Designing a minibinder against a cytoplasmic protein from Candidatus Melainabacteria bacterium

Target sequence: MFFLRMMDGDIKTDTAMDHLPAECSKCKRPLCLRQKVMNLTVGNVDELFCLECLGQESDRKAVEVLLTLKGYALSRECFSKEWRRYTTVDDCPDRLGCCPEQCFSQP

Starting binder: PDEYEEILEELLRRLQREPGVPPDFIDFLRSLYKGAFKRAKRKGYTAEQIREIARNKLPTFHRYFPNN

Co-folded model of the target and the binder:
């Protein structure tokens, strides 16, 4: 499956993440790098949504969305590379509206 | 049986053929895309248009994560 290998393909440019929208398309909340990665895992590119809005659309709590998409992102080299650019909770720009314990926990 | 739901299940079945795709990720996609398809239908997109858009989402990662 050529397409499936491209989903797991080698990704090396930081500039691709910089071109993604900076805010949730629904509630306008700023999106951190990991939220952008999670949106990419589900095929969102032109319009991105925060964890709460993704939860509303999928009938899930934000923490459930995080755990599901984090697990998948870490299983794929291209996503896990971007995910690991945050190394400590201090890299998170929105600690009040996020789950730092779950987001920065080890697999 | 809704034609839009059949399109979604076909796309999910293709993804399920990949090794190592967790079932909870598939369940999440089903829930998420079901809502997206309902909104697209409400906005007047035909089933043919939605099928084309959904097929194009699968190659979306190529544009952001090109393979050399």
């Amino acid at each position: 499956m050529f397409f499936l290998r491209m989903m797991d393909g080698d990704i090396k440019t930081d500039t691709a993440m910089d071109h993604l929208p900076a805010e949730c398309s629904k509630c306008k909340r700023p999106l951190c790098l990991r939220q952008k990665v999670m949106n990419l895992t589900v095929g969102n590119v032109d319009e991105l949504f925060c964890l709460e809005c993704l939860g509303q659309e999928s009938d899930r709590k934000a923490v459930e969305v995080l755990l599901t998409l984090k697990g998948y992102a870490l299983s794929r080299e291209c996503f896990s590379k971007e995910w690991r650019r945050y190394t400590t909770v201090d890299d998170c720009p929105d600690r009040l509206g996020c789950c730092p314990e779950q987001c920065f926990s080890q697999p | 049986p809704d034609e839009y739901e059949e399109i979604l299940e076909e796309l999910l079945r293709r993804l399920q053929r990949e090794p190592g795709v967790p079932p909870d990720f598939i369940d999440f996609l089903r829930s998420l895309y079901k809502g997206a398809f309902k909104r697209a239908k409400r906005k007047g997109y035909t089933a043919e248009q939605i099928r084309e858009i959904a097929r194009n989402k699968l190659p979306t990662f190529h544009r952001y994560f090109p393979n050399n």

All structures and binding effects here were computed rather than measured, and may be mistaken.

1. The complex bearing Tyr33 to Lys, Arg39 to Val and His62 to Gln was predicted to be looser than with the starting binder, which remained the template. Lys33 kept tyrosine's hydrogen bond to the target's Val42 backbone, but neutral Val39 gave up a salt bridge to target Glu57. Gln62 left target Met6, and the binder shifted.

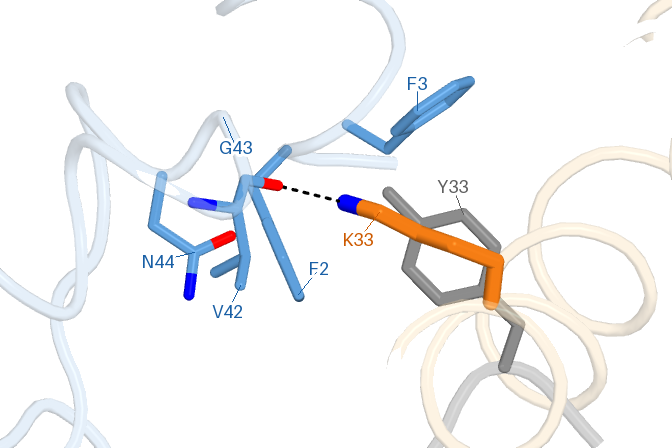
Tyr33 to Lys near target Phe3 and Val42, with the old side chain gray, the new one orange and target residues blue. In every panel, a dashed line is a polar contact in that particular model; some don't hold up in repeat predictions, and the text doesn't count them.

2. When Tyr33 to Met, Lys57 to Tyr and Leu58 to Phe went into the binder, predicted affinity fell. Met33 lacked tyrosine's hydrogen bond to target Val42, and Tyr57 merely rested against target Gly43, where lysine had bonded to the backbone. Losing these polar anchors may explain the decline, since position 58 made no lasting contact either way.

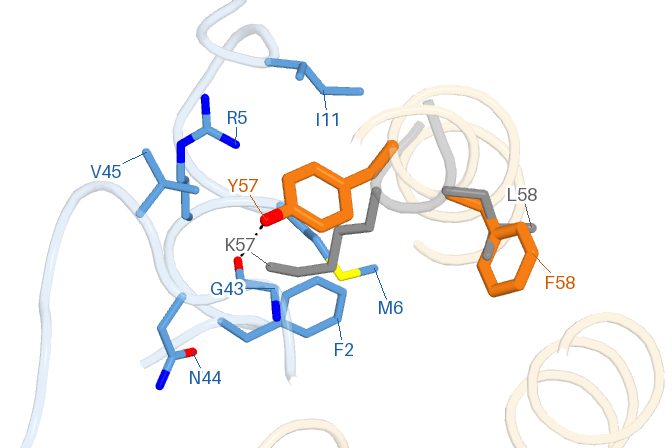
Lys57 to Tyr and Leu58 to Phe near target Gly43 and Asn44, with the old binder laid onto the new pose.

3. Relative to the template, Asp27 to Pro, Phe28 to Trp and Leu58 to Ser made the modelled interaction far weaker. The binder could not be placed reliably. Phe28 had nestled among the target's Val42, Val65 and Leu69, where tryptophan may be too bulky. Proline, which cannot donate a backbone hydrogen bond, may also have disturbed helix 2.

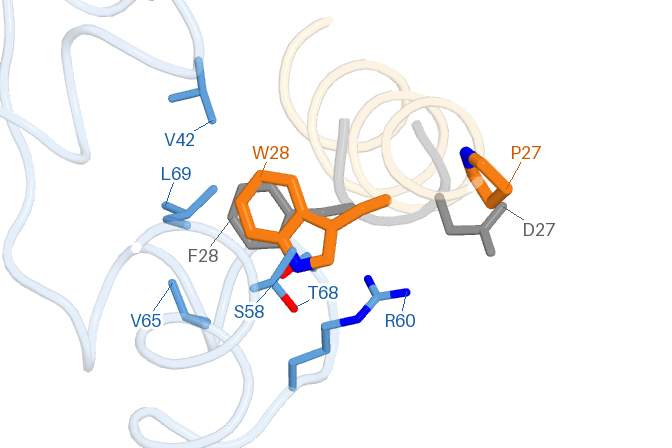
Phe28 to Trp and Asp27 to Pro near target Val42, Arg60 and Leu69.

4. Swapping in Phe25 to Tyr, Tyr64 to Phe and Phe65 to Ile left an about equally good predicted binder, and the template stayed. Tyr25 still lay against target Leu69 and Tyr72 and added a hydrogen bond to the target's Thr41 backbone. That may have offset positions 64 and 65 losing hold of the target.

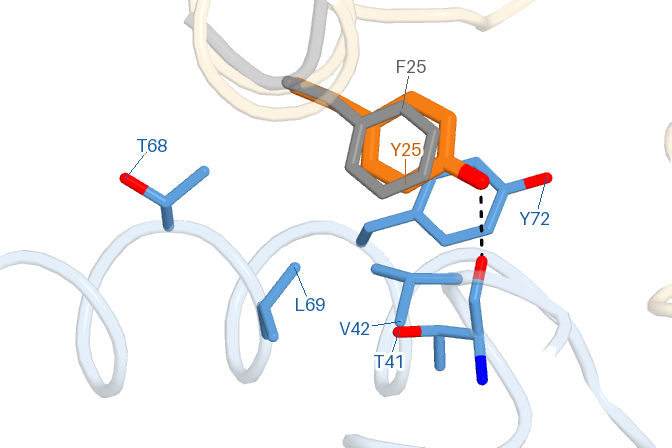
Phe25 to Tyr beside target Thr41, Leu69 and Tyr72.

5. The complex with Asp27 to Pro, Ser31 to Gly and Leu58 to Ala was computed to be far looser than the template's. Gly31 lost serine's hydrogen bond to target Arg60 and only grazed target Ser58. Proline and glycine both tend to destabilize helices, so helix 2 probably suffered too.

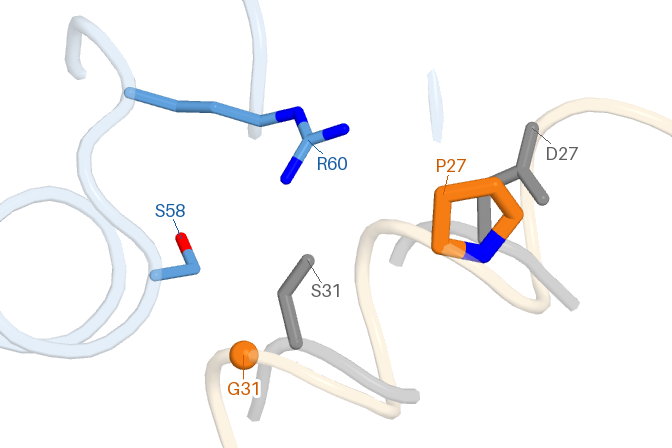
Ser31 to Gly and Asp27 to Pro opposite target Ser58 and Arg60.

6. With Leu15 to Val, Ser31 to Leu and Pro66 to Leu in the binder, expected affinity dropped. Leu31 still touched target Ser58 but had no polar group for target Arg60. Leu66 reached target Arg76, while binder Tyr64 slipped off the target, and position 15 stayed outside the interface.

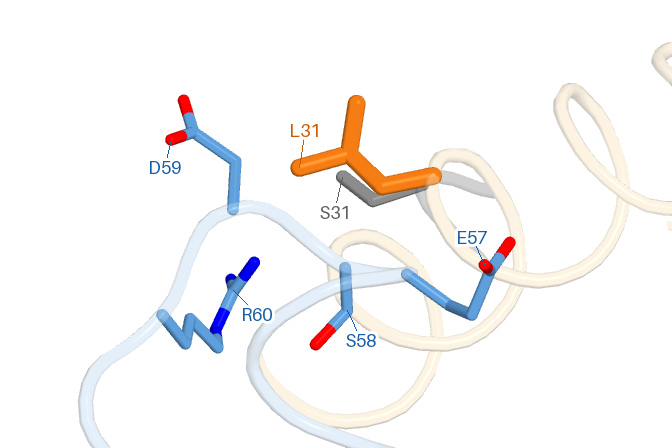
Ser31 to Leu near target Ser58 and Arg60.

7. Compared with the template, Ser31 to Asp, Ala36 to Arg and Thr60 to Val strengthened the predicted interaction, and this design became the template. Asp31 replaced serine's hydrogen bond to target Arg60 with a salt bridge. Arg36 reached where alanine could not, pairing with target Glu57 and hydrogen bonding to target Asn44. Val60 moved from target Val45 to Phe3. Complementary charges plausibly helped, though no edit was tested alone.

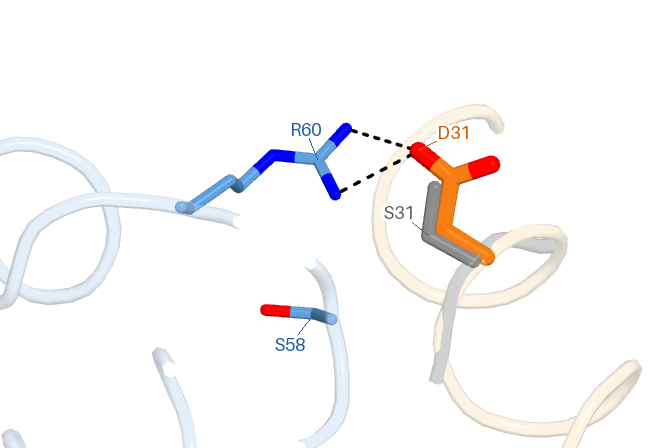
Ser31 to Asp beside target Ser58 and Arg60.

8. Introducing Val21 to Glu, Phe28 to Trp and Arg63 to Ala left a far weaker predicted binder. No dependable binding arrangement emerged. Val21 had touched target Tyr72 and Arg63 target Phe3, so either edit could have contributed. Still, both designs with Trp28 had ended this way, suggesting that its site had little spare room.

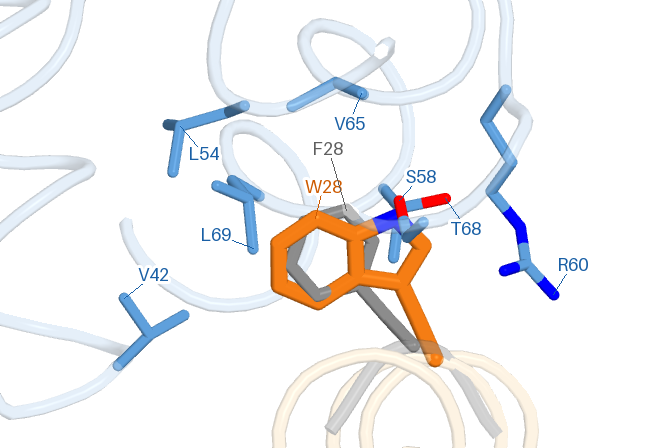
Phe28 to Trp among target Val42, Val65 and Leu69.

9. The complex carrying Val21 to Met, Arg39 to Glu and Val60 to Leu was predicted to be about as tight as the template's, which was retained. Met21 kept valine's contact with target Tyr72, while Leu60 left target Phe3. Glu39 lost the salt bridge to target Glu57, perhaps tolerably because binder Arg36 also paired with that glutamate.

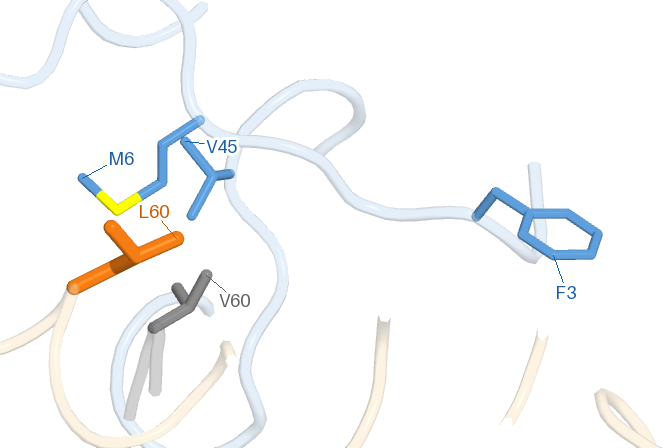
Val60 to Leu near target Phe3, Met6 and Val45.

10. When Val21 to Phe, Lys57 to Arg and Val60 to Ile were added, computed affinity held, and the template stayed. Phe21 met target Tyr72 as valine had. Arg57 hydrogen bonded to the backbone of target Gly43, which lysine had only brushed in this template, but Ile60 lost target Phe3. These small changes may have cancelled.

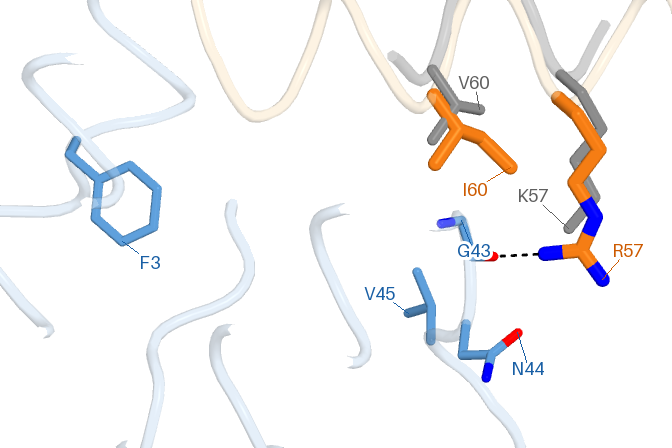
Lys57 to Arg and Val60 to Ile near target Phe3 and Gly43.

11. Against the template, Asp24 to Tyr, Pro59 to Glu and Pro66 to Lys made the modelled interaction stronger, and all three were carried forward. Aspartate had scarcely reached target Thr68, whereas Tyr24 laid its ring there and hydrogen bonded to the target's Tyr72 backbone. Glu59 and Lys66 made no lasting contact, but removing prolines may have steadied helix 3. Binder Asn68 also engaged target Arg76 and Glu77.

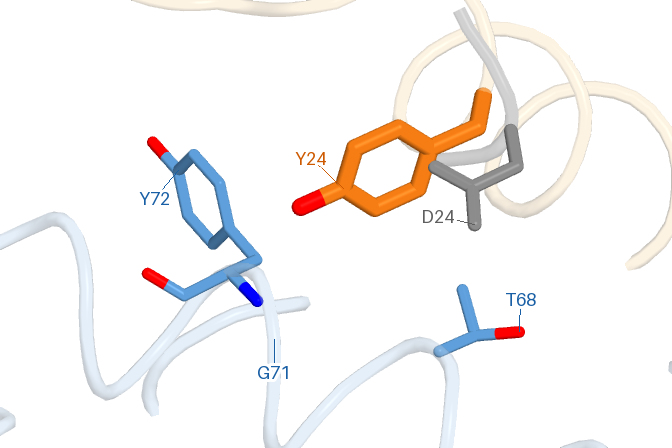
Asp24 to Tyr beside target Thr68 and Tyr72.

12. Swapping in Pro22 to Ala, Asp31 to Glu and Arg39 to His gave a weaker predicted binder. Ala22 lost proline's contact with target Tyr72, and His39 lost the salt bridge to target Glu57. Glu31 kept aspartate's charge yet no longer paired with target Arg60, suggesting that side-chain length mattered too.

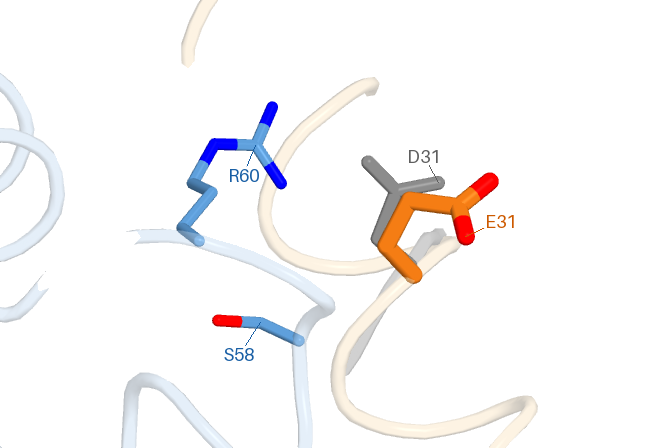
Asp31 to Glu near target Ser58 and Arg60.

13. The complex bearing Tyr24 to Leu, Tyr33 to Val and Tyr64 to Asp was expected to be far looser than the template's. Leu24 and Val33 lost the tyrosines' hydrogen bonds to the target backbone. Tyr64 had covered target Phe3, Leu40 and Phe79, a greasy patch ill suited to a carboxylate, and Asp64 touched target Met7 instead.

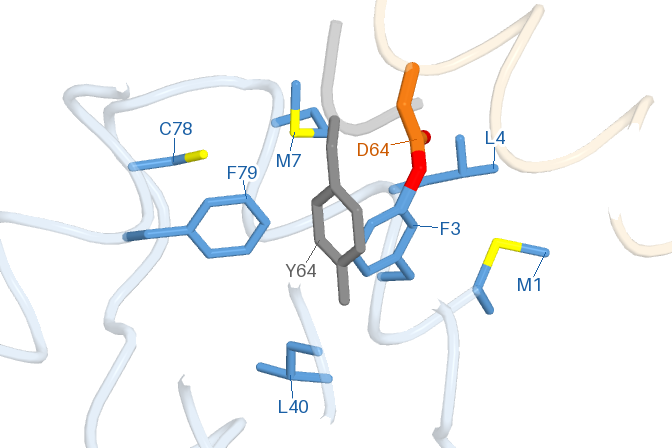
Tyr64 to Asp near target Phe3, Met7, Leu40 and Phe79.

14. Once Phe25 to Thr, Leu29 to Asn and Tyr64 to Lys were in the binder, predicted affinity fell steeply. The binder's position became uncertain. Phe25 and Leu29 had both covered target Val42, and Tyr64 the patch around target Phe79. Polar replacements probably could not provide that hydrophobic burial.

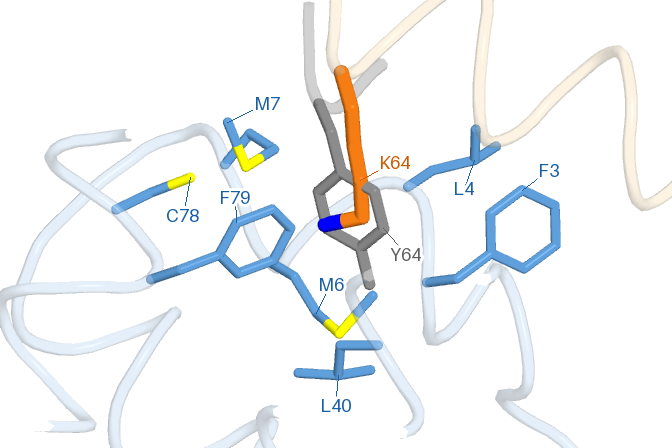
Tyr64 to Lys near target Phe3, Leu40 and Phe79.

15. Relative to the template, Ala40 to Leu, Asn56 to Arg and Arg63 to Lys strengthened the computed interaction, giving a new template. Binder positions 40 and 56 had no lasting target contact before or after, and Lys63 gave up arginine's contact with target Leu4. Binder Lys57 gained a hydrogen bond to target Asn44, but the contacts did not otherwise explain the gain.

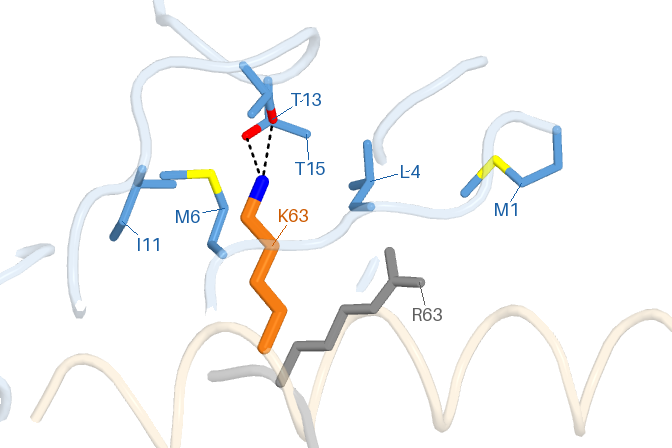
Arg63 to Lys near target Leu4 and Met6.

16. Bringing in Gly20 to Phe, Leu32 to Val and Tyr33 to His left a weaker predicted binder. Phe20 leaned on target Arg76, but the loop's backbone hydrogen bonds to that arginine disappeared. The shorter Val32 no longer reached target Val42, although His33 kept the hydrogen bond there. Binder Tyr24 also lost its hold on target Thr68 and Tyr72.

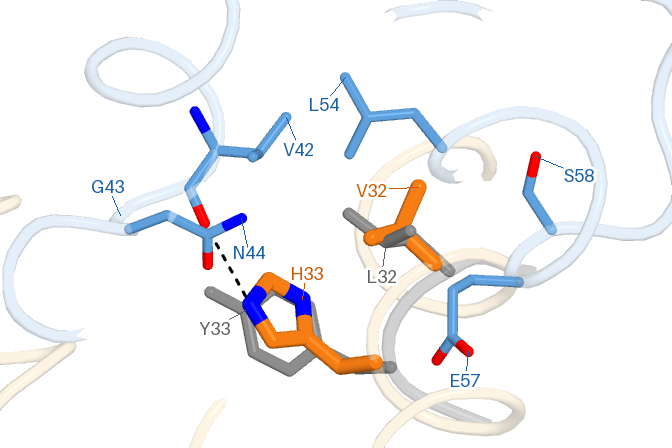
Leu32 to Val and Tyr33 to His near target Val42 and Ser58.

17. The complex with Lys41 to Arg, His62 to Lys and Asn68 to Gln was predicted to differ little in tightness from the template's, so these edits were dropped. Binder positions 41 and 62 stayed off the target. Gln68 still touched target Arg76 but lost asparagine's hydrogen bond to the target's Glu77 backbone, apparently at little cost.

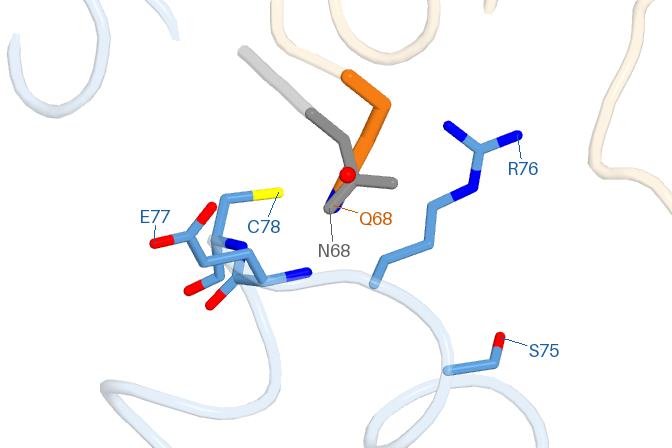
Asn68 to Gln beside target Arg76 and Glu77.

The best binder was design 15, which combined the edits of designs 7, 11 and 15 and was predicted to bind far better than the start.

Final binder: PDEYEEILEELLRRLQREPGVPPYFIDFLRDLYKGRFKRLKRKGYTAEQIREIARRKLEVFHKYFKNN

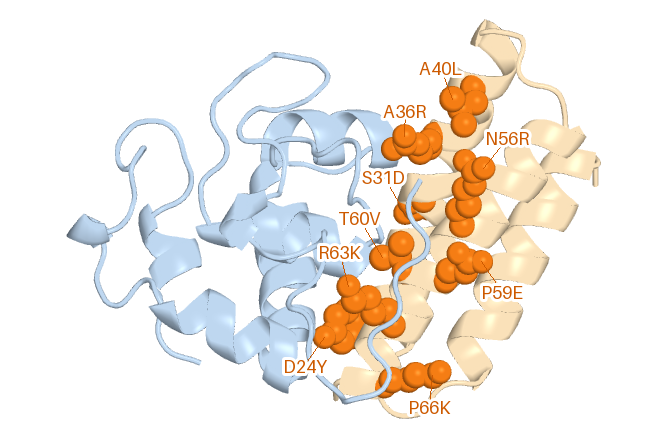
The final complex, with the target pale blue, the binder pale orange and side chains that differ from the start as orange spheres.

The predictions favored a hydrophobic face on binder helix 2, with Phe25, Phe28, Leu29 and Leu32 around target Val42 and both rings reaching target Leu69. Tyrosine also appeared tolerable at 25. On helix 3, they favored aromatic residues at 61 and 64, the latter over target Leu40 and Phe79.

Around that core, the favored binder offered Asp31 to target Arg60, and Arg36 and the more dispensable Arg39 to target Glu57. Tyr24, Tyr33 and Lys57 hydrogen bonded to the target backbone, while the loop kept Gly20 by target Arg76 and Pro22 against target Tyr72.

The predictions argued against tryptophan at binder position 28, proline at 27, charge at 64, small polar residues at 25 and 29, and replacing Tyr33. Because edits always came in groups, each of these preferences remained an inference.